# A helical minibinder against a YCII-related protein from Ophiocordyceps australis

The surface this binder covers on the YCII-related domain-containing protein of Ophiocordyceps australis is built from a helical stretch, the neighbouring strands and a loop that runs into a short helical turn. It mixes nonpolar side chains with charged groups and exposed backbone. The binder is a 68-residue miniprotein with three helices. All structures and effects on binding described here are computed, and none has been measured.

Target sequence: MASSIAKKYDFIVLVPDKPNAQAKRLQVRPLHMQKLTPKVESGTWKLGGAILNELPKDDNPNGFNFAGSALICVAENKDQVIQQLRDDVYATEGVWDVDNAQIYPFICATR

Starting binder sequence: SVDDFTREEIREFVIQATLDYLDGKITREELREAFRTYVEWLSRNNPGVTQAEKERIAEKIMLMKIYL

The two are predicted to dock like this:
């Protein structure tokens, strides 16, 4: 019997950057920093990080060769995860290639 | 004082600290100090959450702002 409270699941997400997105990513990053905060505070995004095309030279992301982003997103279904990505400033400003995101239900074994 | 911060103000404070860190204007330790202020603000404004959980959330936010 379905409850009135919708069940939420973890999804692992690998979202590639669009070609030549590096400059735009760095340009809009301050707004992305603003928008991610409530996602993390609410538990909607459990984990996030950068995917790189190569190992970094140092620990400063201004010099990273970004390939995309990885996230653990919490949602009722995959369509809601896609919507979380499409609503993000990286998607609306042309950094994330959401159409080619890889999204899988995920069992997060560690915290 | 942290009592004078609104939610938007403390969020903006740590964003600016993160940008300053990425620009080389402050050290990683100075950035961590800014996030300790954020944890203090959470503690005064969110009494139902443990100190350990607040610190964990702040660490996630800091690292996600740096790398994501």
């Amino acid at each position: 019997m379905a409850s009135s409270i919708a069940k939420k699941y973890d999804f692992i997400v690998l979202v590639p950057d669009k070609p030549n997105a590096q400059a735009k990513r760095l340009q809009v990053r301050p707004l992305h920093m603003q928008k991610l905060t409530p996602k993390v505070e609410s538990g909607t995004w459990k984990l996030g990080g950068a995917i790189l095309n190569e190992l970094p030279k140092d620990d400063n992301p201004n010099g990273f060769n970004f390939a995309g982003s990885a996230l653990i997103c919490v949602a009722e279904n995959k369509d809601q995860v896609i919507q979380q990505l499409r609503d993000d400033v990286y998607a609306t400003e042309g950094v994330w290639d959401v159409d080619n995101a890889q999204i899988y239900p995920f069992i997060c074994a560690t915290r | 004082s942290v009592d004078d911060f609104t939610r938007e103000e403390i969020r903006e404070f740590v964003i600016q600290a993160t940008l300053d860190y990425l620009d080389g204007k402050i050290t990683r330790e100075e950035l961590r100090e800014a996030f300790r202020t954020y944890v203090e603000w959470l503690s005064r404004n969110n009494p139902g959450v443990t100190q350990a959980e607040k610190e964990r959330i702040a660490e996630k936010i800091m690292l996600m702002k740096i790398y994501l």

In the starting model, the binder's first helix lays I15, T18 and L19 against target M33, while binder R7 and R11 form salt bridges with target E41. The third helix brings I61 and M64 to target V40, and I66 and Y67 to target P61. The terminal L68 sits among target H32, W45, G49 and L71. Each variant is made from, and compared with, the incumbent, the most favorable design up to that point.

## L19→N

Replacing L19 with asparagine in the first helix gives a large predicted loss. The leucine rests against target P30 and M33, whereas the asparagine only grazes them. Proline and methionine offer a nonpolar surface that does little to satisfy an amide, which probably explains the cost. Farther away, binder R28 and Y67 lose their polar links to target D59. The starting design remains the incumbent.

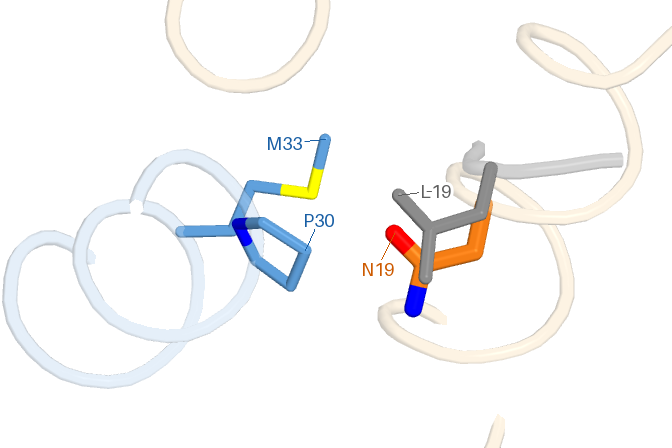
L19→N beside target P30 and M33, with the old side chain in gray, the new one in orange and target residues in blue, as in every close-up. Throughout, dashed lines are the polar contacts of just the one model drawn; the text follows the consensus of the predictions, so the two can differ.

## K60→E

The charge reversal K60→E, in the third helix, leaves predicted binding essentially unchanged. The lysine lies against target V40 and donates a hydrogen bond to the backbone of target K46. Glutamate gives up both and forms a salt bridge with target R111, while binder M64 loses touch with target W45. The new ion pair may simply offset what is surrendered. The edit is not kept.

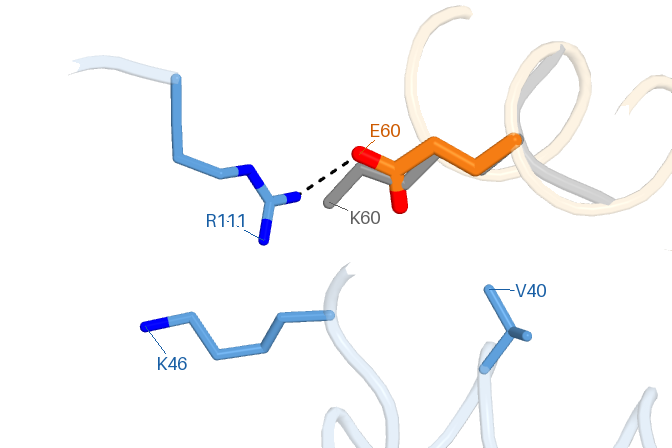
K60→E with target V40, K46 and R111.

## R56→H and Y67→W

Together, R56→H and Y67→W produce a large predicted loss. In the third helix, R56 sits near the like charge of target R111, and histidine makes only glancing contact there. Tryptophan at 67 still meets target D59, P61 and F64, but lacks the tyrosine's hydrogen bond to D59. The salt bridge from binder R28 to D59 also disappears. Weaker anchoring at this aspartate is a plausible cause, although this variant alone cannot separate the edits.

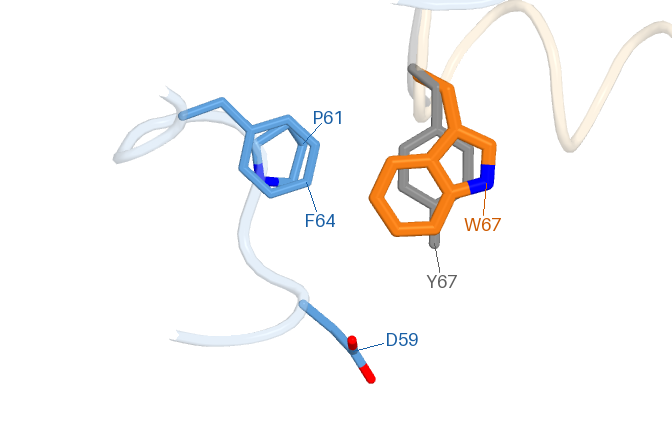
Y67→W with target D59, P61 and F64.

## R11→Q and M64→K

A large predicted loss follows R11→Q and M64→K, and the variant cannot be placed reliably on the target. In the incumbent, R11 lies along target T37 and pairs with E41, while M64 nestles among target L36, V40, W45, L47 and G48. Glutamine cannot make a salt bridge, and lysine would bring a charge into a largely nonpolar site. Either could be damaging, but with no dependable model of the new contacts, both explanations are conjecture.

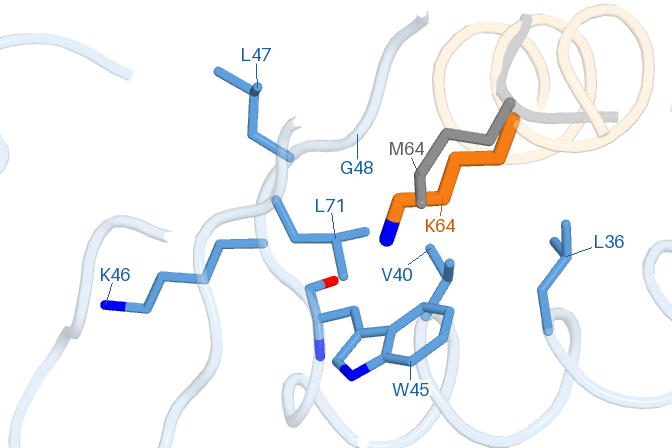
M64→K, with the variant laid onto the earlier design's pose, among target L36, V40, W45, K46, L47, G48 and L71.

## L22→Y

Tyrosine in place of L22 brings a large predicted loss. This first-helix leucine touches target P61, and its backbone forms a hydrogen bond with target N62. The tyrosine keeps P61, reaches target R29 and M33, and makes a hydrogen bond to R29, but the N62 bond is gone. A broader footprint is not necessarily a better fit, and the ring may be too bulky for this spot.

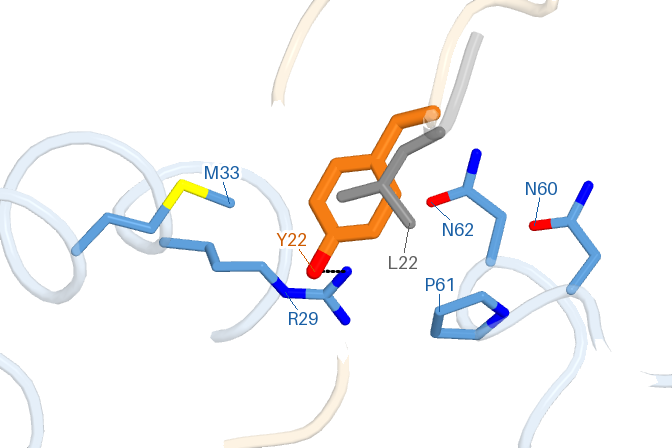
L22→Y with target R29, M33, N60, P61 and N62.

## L22→W

With L22→W, the predicted loss is again large. Tryptophan preserves the backbone bond to target N62, so breaking that bond cannot be the whole problem at this position. The ring leaves target P61 for R29 and M33. In the third helix, binder I57, K60 and M64 lose their contacts with target E41, V40 and L36, respectively, suggesting that the extra bulk alters how the whole binder sits.

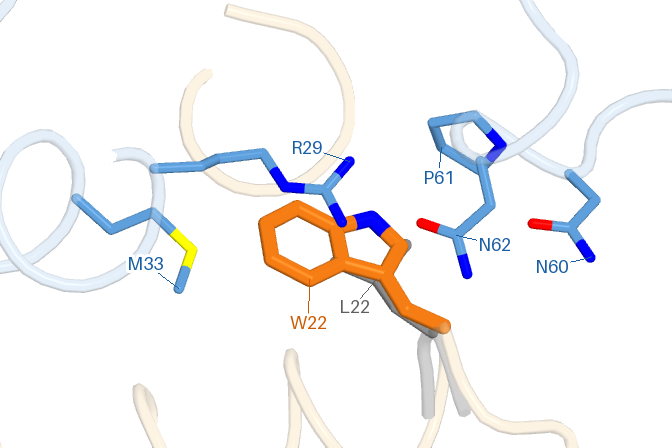
L22→W with target R29, M33, N60, P61 and N62.

## L22→F and R56→K

Combining L22→F with R56→K results in a large predicted loss. Phenylalanine contacts target R29, M33 and P61, without the leucine's backbone bond to N62. Lysine at 56 finds no lasting partner on the target, and binder R28 and Y67 lose their polar links to target D59. The result resembles those for the other rings at 22, though the lysine may contribute.

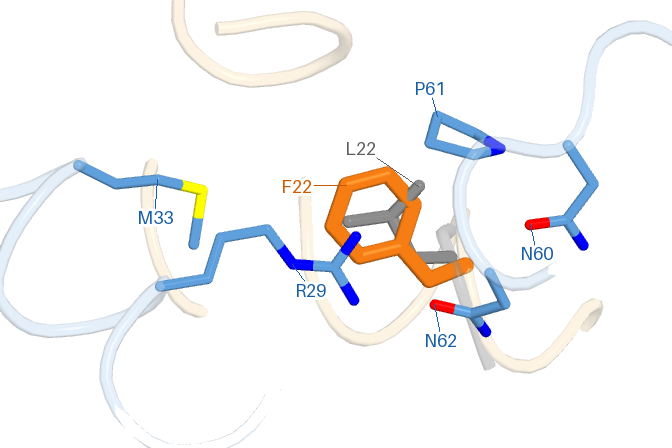
L22→F with target R29, M33, N60, P61 and N62.

## Y21→Q

The first-helix edit Y21→Q registers as a predicted loss. Neither the tyrosine nor the glutamine stays in contact with the target, so the interface contacts do not explain the result. The ring might support the binder's own fold, an indirect way for a residue to matter.

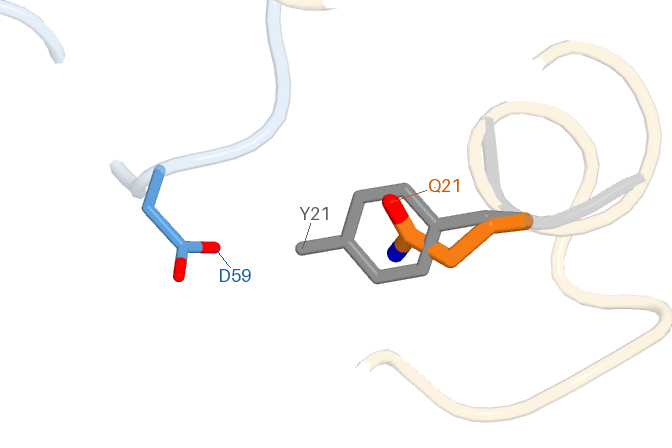
Y21→Q shown with target D59.

## L19→Q and L22→F

Pairing L19→Q with L22→F leads to a predicted loss. Glutamine, like asparagine, merely brushes target P30 and M33, which the leucine covers. Phenylalanine spreads over target R29, M33 and P61, this time retaining the backbone bond to N62. Elsewhere, binder L42 and L68 pick up target E41 and L36, while I57 and K60 let go of E41 and V40.

The setback is smaller than for L19→N or the earlier phenylalanine variant, so the penalties seem to depend on the exact side chain and its context. Neither edit can be assigned its share, and both leucines stay.

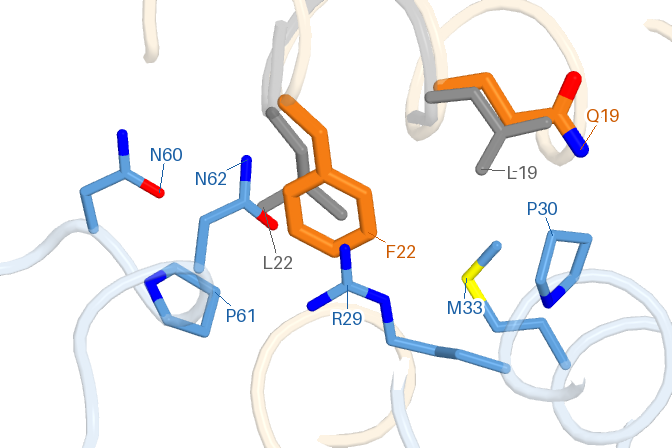
L19→Q and L22→F with target R29, P30, M33, N60, P61 and N62.

## Y67→I

Changing Y67 to isoleucine incurs a large predicted loss. The tyrosine lies against target D59, P61 and F64 and forms a hydrogen bond with D59. The shorter, branched isoleucine abandons all of these and settles by target G49 and A50. Binder R28 also loses its salt bridge to D59. Hydrophobic character alone appears insufficient at a position where the original side chain supplies reach and a polar tip.

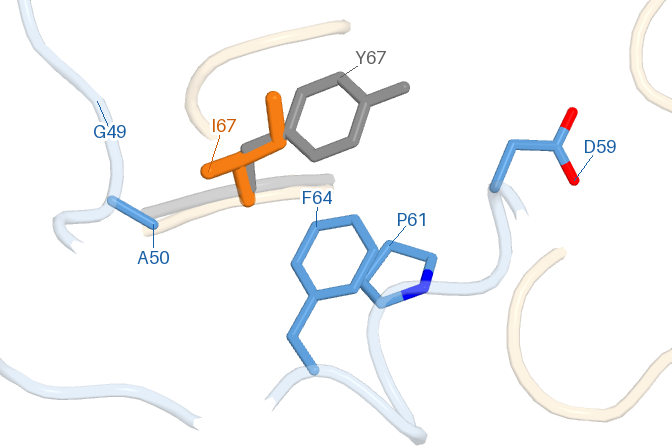
Y67→I with target G49, A50, D59, P61 and F64.

## K60→Q

K60→Q is neutral for predicted binding. Glutamine reproduces the lysine's contact with target V40 and its hydrogen bond to the K46 backbone, although binder M64 again parts from target W45. Positive, negative and uncharged side chains all fare similarly here, which suggests that charge matters little at this position. The incumbent keeps its lysine.

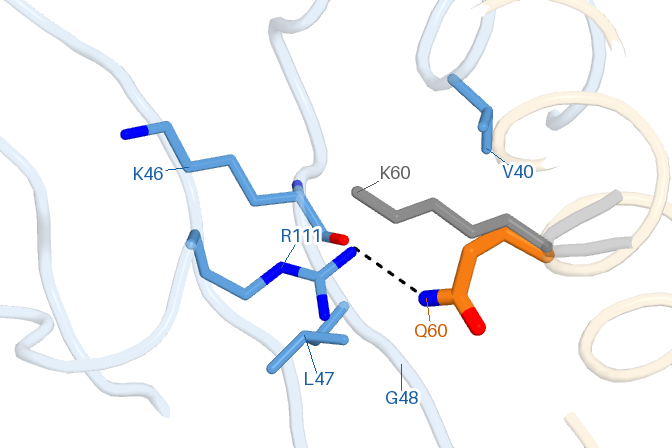
K60→Q with target V40, K46, L47, G48 and R111.

## Y67→W

On its own, Y67→W causes a large predicted loss. The indole stays against target P61 and F64 but no longer engages D59, and the salt bridge from binder R28 to D59 breaks. This edit is therefore enough to account for the earlier result with R56→H, though it does not show the histidine to be harmless. Both replacements for Y67 lack its hydroxyl and disturb the links to D59, pointing to a need for tyrosine's particular shape and donor group.

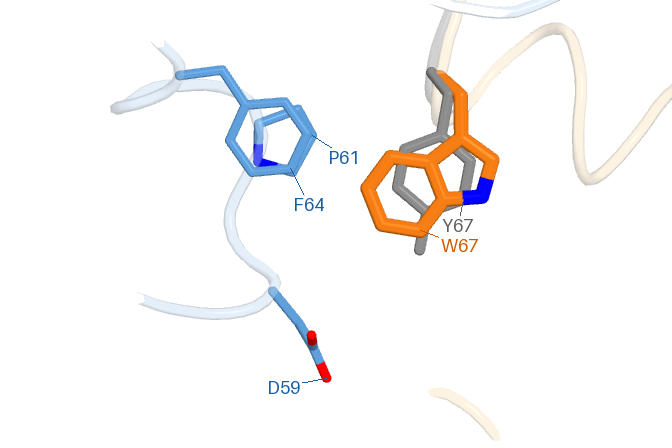
Y67→W with target D59, P61 and F64.

## R56→V and I66→T

The third-helix edits R56→V and I66→T amount to a large predicted loss. Valine removes the positive charge near target R111 and makes no persistent contact of its own. Threonine, smaller and more polar than isoleucine, scarcely reaches target P61. Poorer cover of the proline could be responsible, as could valine's weaker preference for a helix. Position 56 has changed only alongside other edits, so its own effect is unresolved.

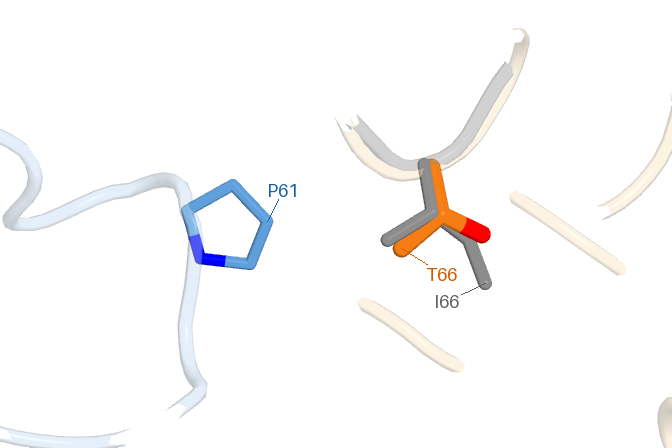
I66→T beside target P61.

## Y21→R

For Y21→R, the outcome is a large predicted loss. Like the tyrosine, arginine has no sustained contact with the target. Yet hydrogen bonds vanish elsewhere, from binder K65 to the backbone of target M33 and from binder Y67 to target D59. Taken with the glutamine result, this hints that Y21 helps position the residues that do touch the target, although the mechanism is uncertain.

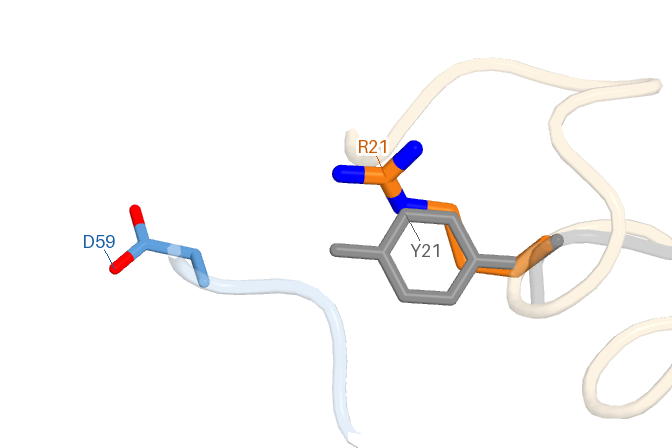
Y21→R shown with target D59.

## K65→Y

Substituting tyrosine for K65 in the third helix yields a predicted gain. The lysine lies against target M33 and forms hydrogen bonds with its backbone and with T37. Tyrosine gives up the backbone bond, keeps a hydrogen bond to T37, and rests on M33, L36 and T37. An uncharged side chain may suit this partly nonpolar patch better, since shielding a charge from water is costly.

Surrounding contacts shift too. Binder Y38 and L42 now lie against target E41, and M64 against K46, while I57 and K60 lose their contacts with E41 and V40. This variant becomes the incumbent.

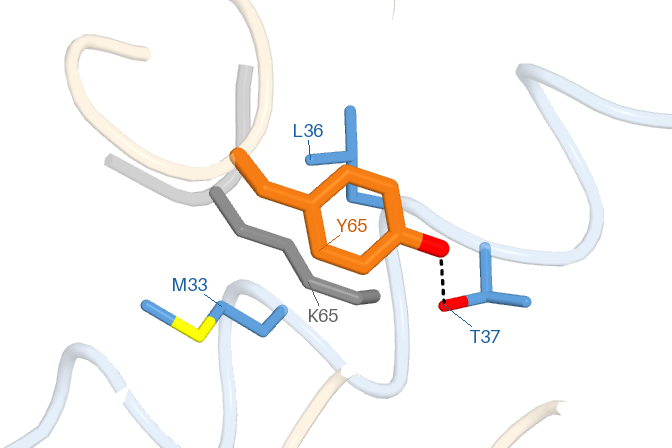
K65→Y with target M33, L36 and T37.

## I61→N and Y65→T

Applied to the new incumbent, I61→N and Y65→T deliver a further predicted gain. Isoleucine at 61 sits against target V40, whereas asparagine only skims V40 and E41. Threonine at 65 retains target M33 but relinquishes the tyrosine's contacts with L36 and T37, including the hydrogen bond. Binder R11 gains contact with target P38, and Y38 no longer leans on E41, though it still forms a hydrogen bond with it.

Both edited positions touch less of the target, so their contacts do not readily explain the improvement. Smaller side chains may let the helices settle more comfortably, but neither edit can be credited separately. Position 65 remains uncharged and evidently does not require a ring. Both edits are carried forward.

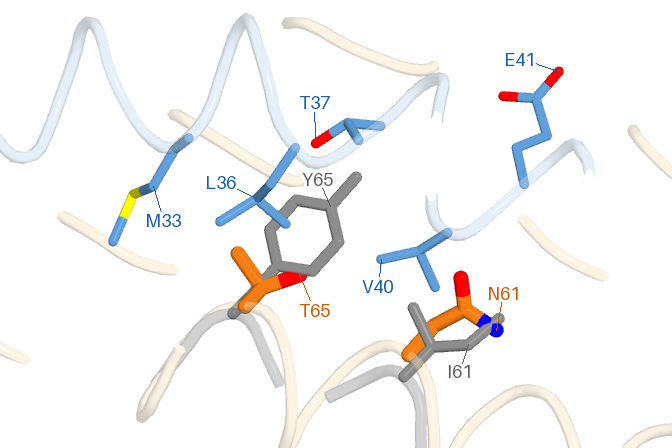
I61→N and Y65→T with target M33, L36, T37, V40 and E41.

## The final design

The I61→N, Y65→T variant is the best design overall, with a confidently modelled interface and a large predicted gain over the start. Its net changes are I61→N and K65→T.

Final binder sequence: SVDDFTREEIREFVIQATLDYLDGKITREELREAFRTYVEWLSRNNPGVTQAEKERIAEKNMLMTIYL

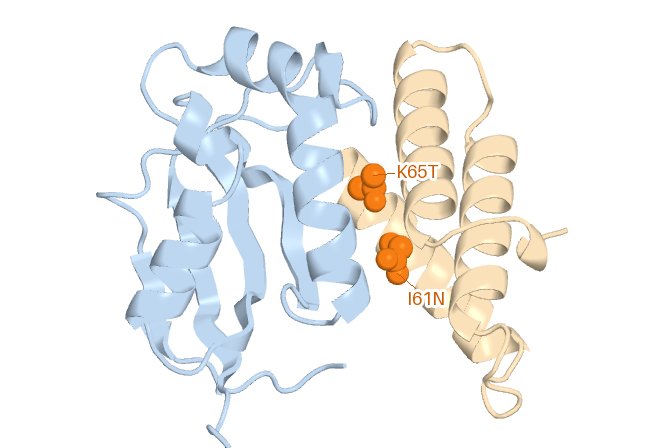
The whole final complex, with the target in pale blue, the binder in pale orange and the side chains that differ from the start as orange spheres.

## What the predictions favor at this surface

The predictions favor nonpolar cover for target P30, M33 and P61. Leucine is the preferred residue among those tried at binder positions 19 and 22, supported by I15, T18 and I66. Amides at 19 and aromatic rings at 22 are best avoided. Tyrosine is favored at 67, where it lies against target P61 and F64 and, in the final model, bonds to the backbones of D59 and A50. Tyrosine is also worth keeping at 21, despite its lack of direct contact.

Binder M64 covers target V40, K46 and L47, and L68 lies by target W45 and L71. Binder R7 and R11 pair with target E41, and R28 with target D59. These roles rest mainly on the modelled structure, since the residues are either untested or, for R11 and M64, changed only together.

There is more freedom in the third helix. Position 60 accepts lysine, glutamate or glutamine, and position 65 does better with an uncharged, hydroxyl-bearing residue than with lysine. The most favorable predicted combination is threonine there with asparagine at 61.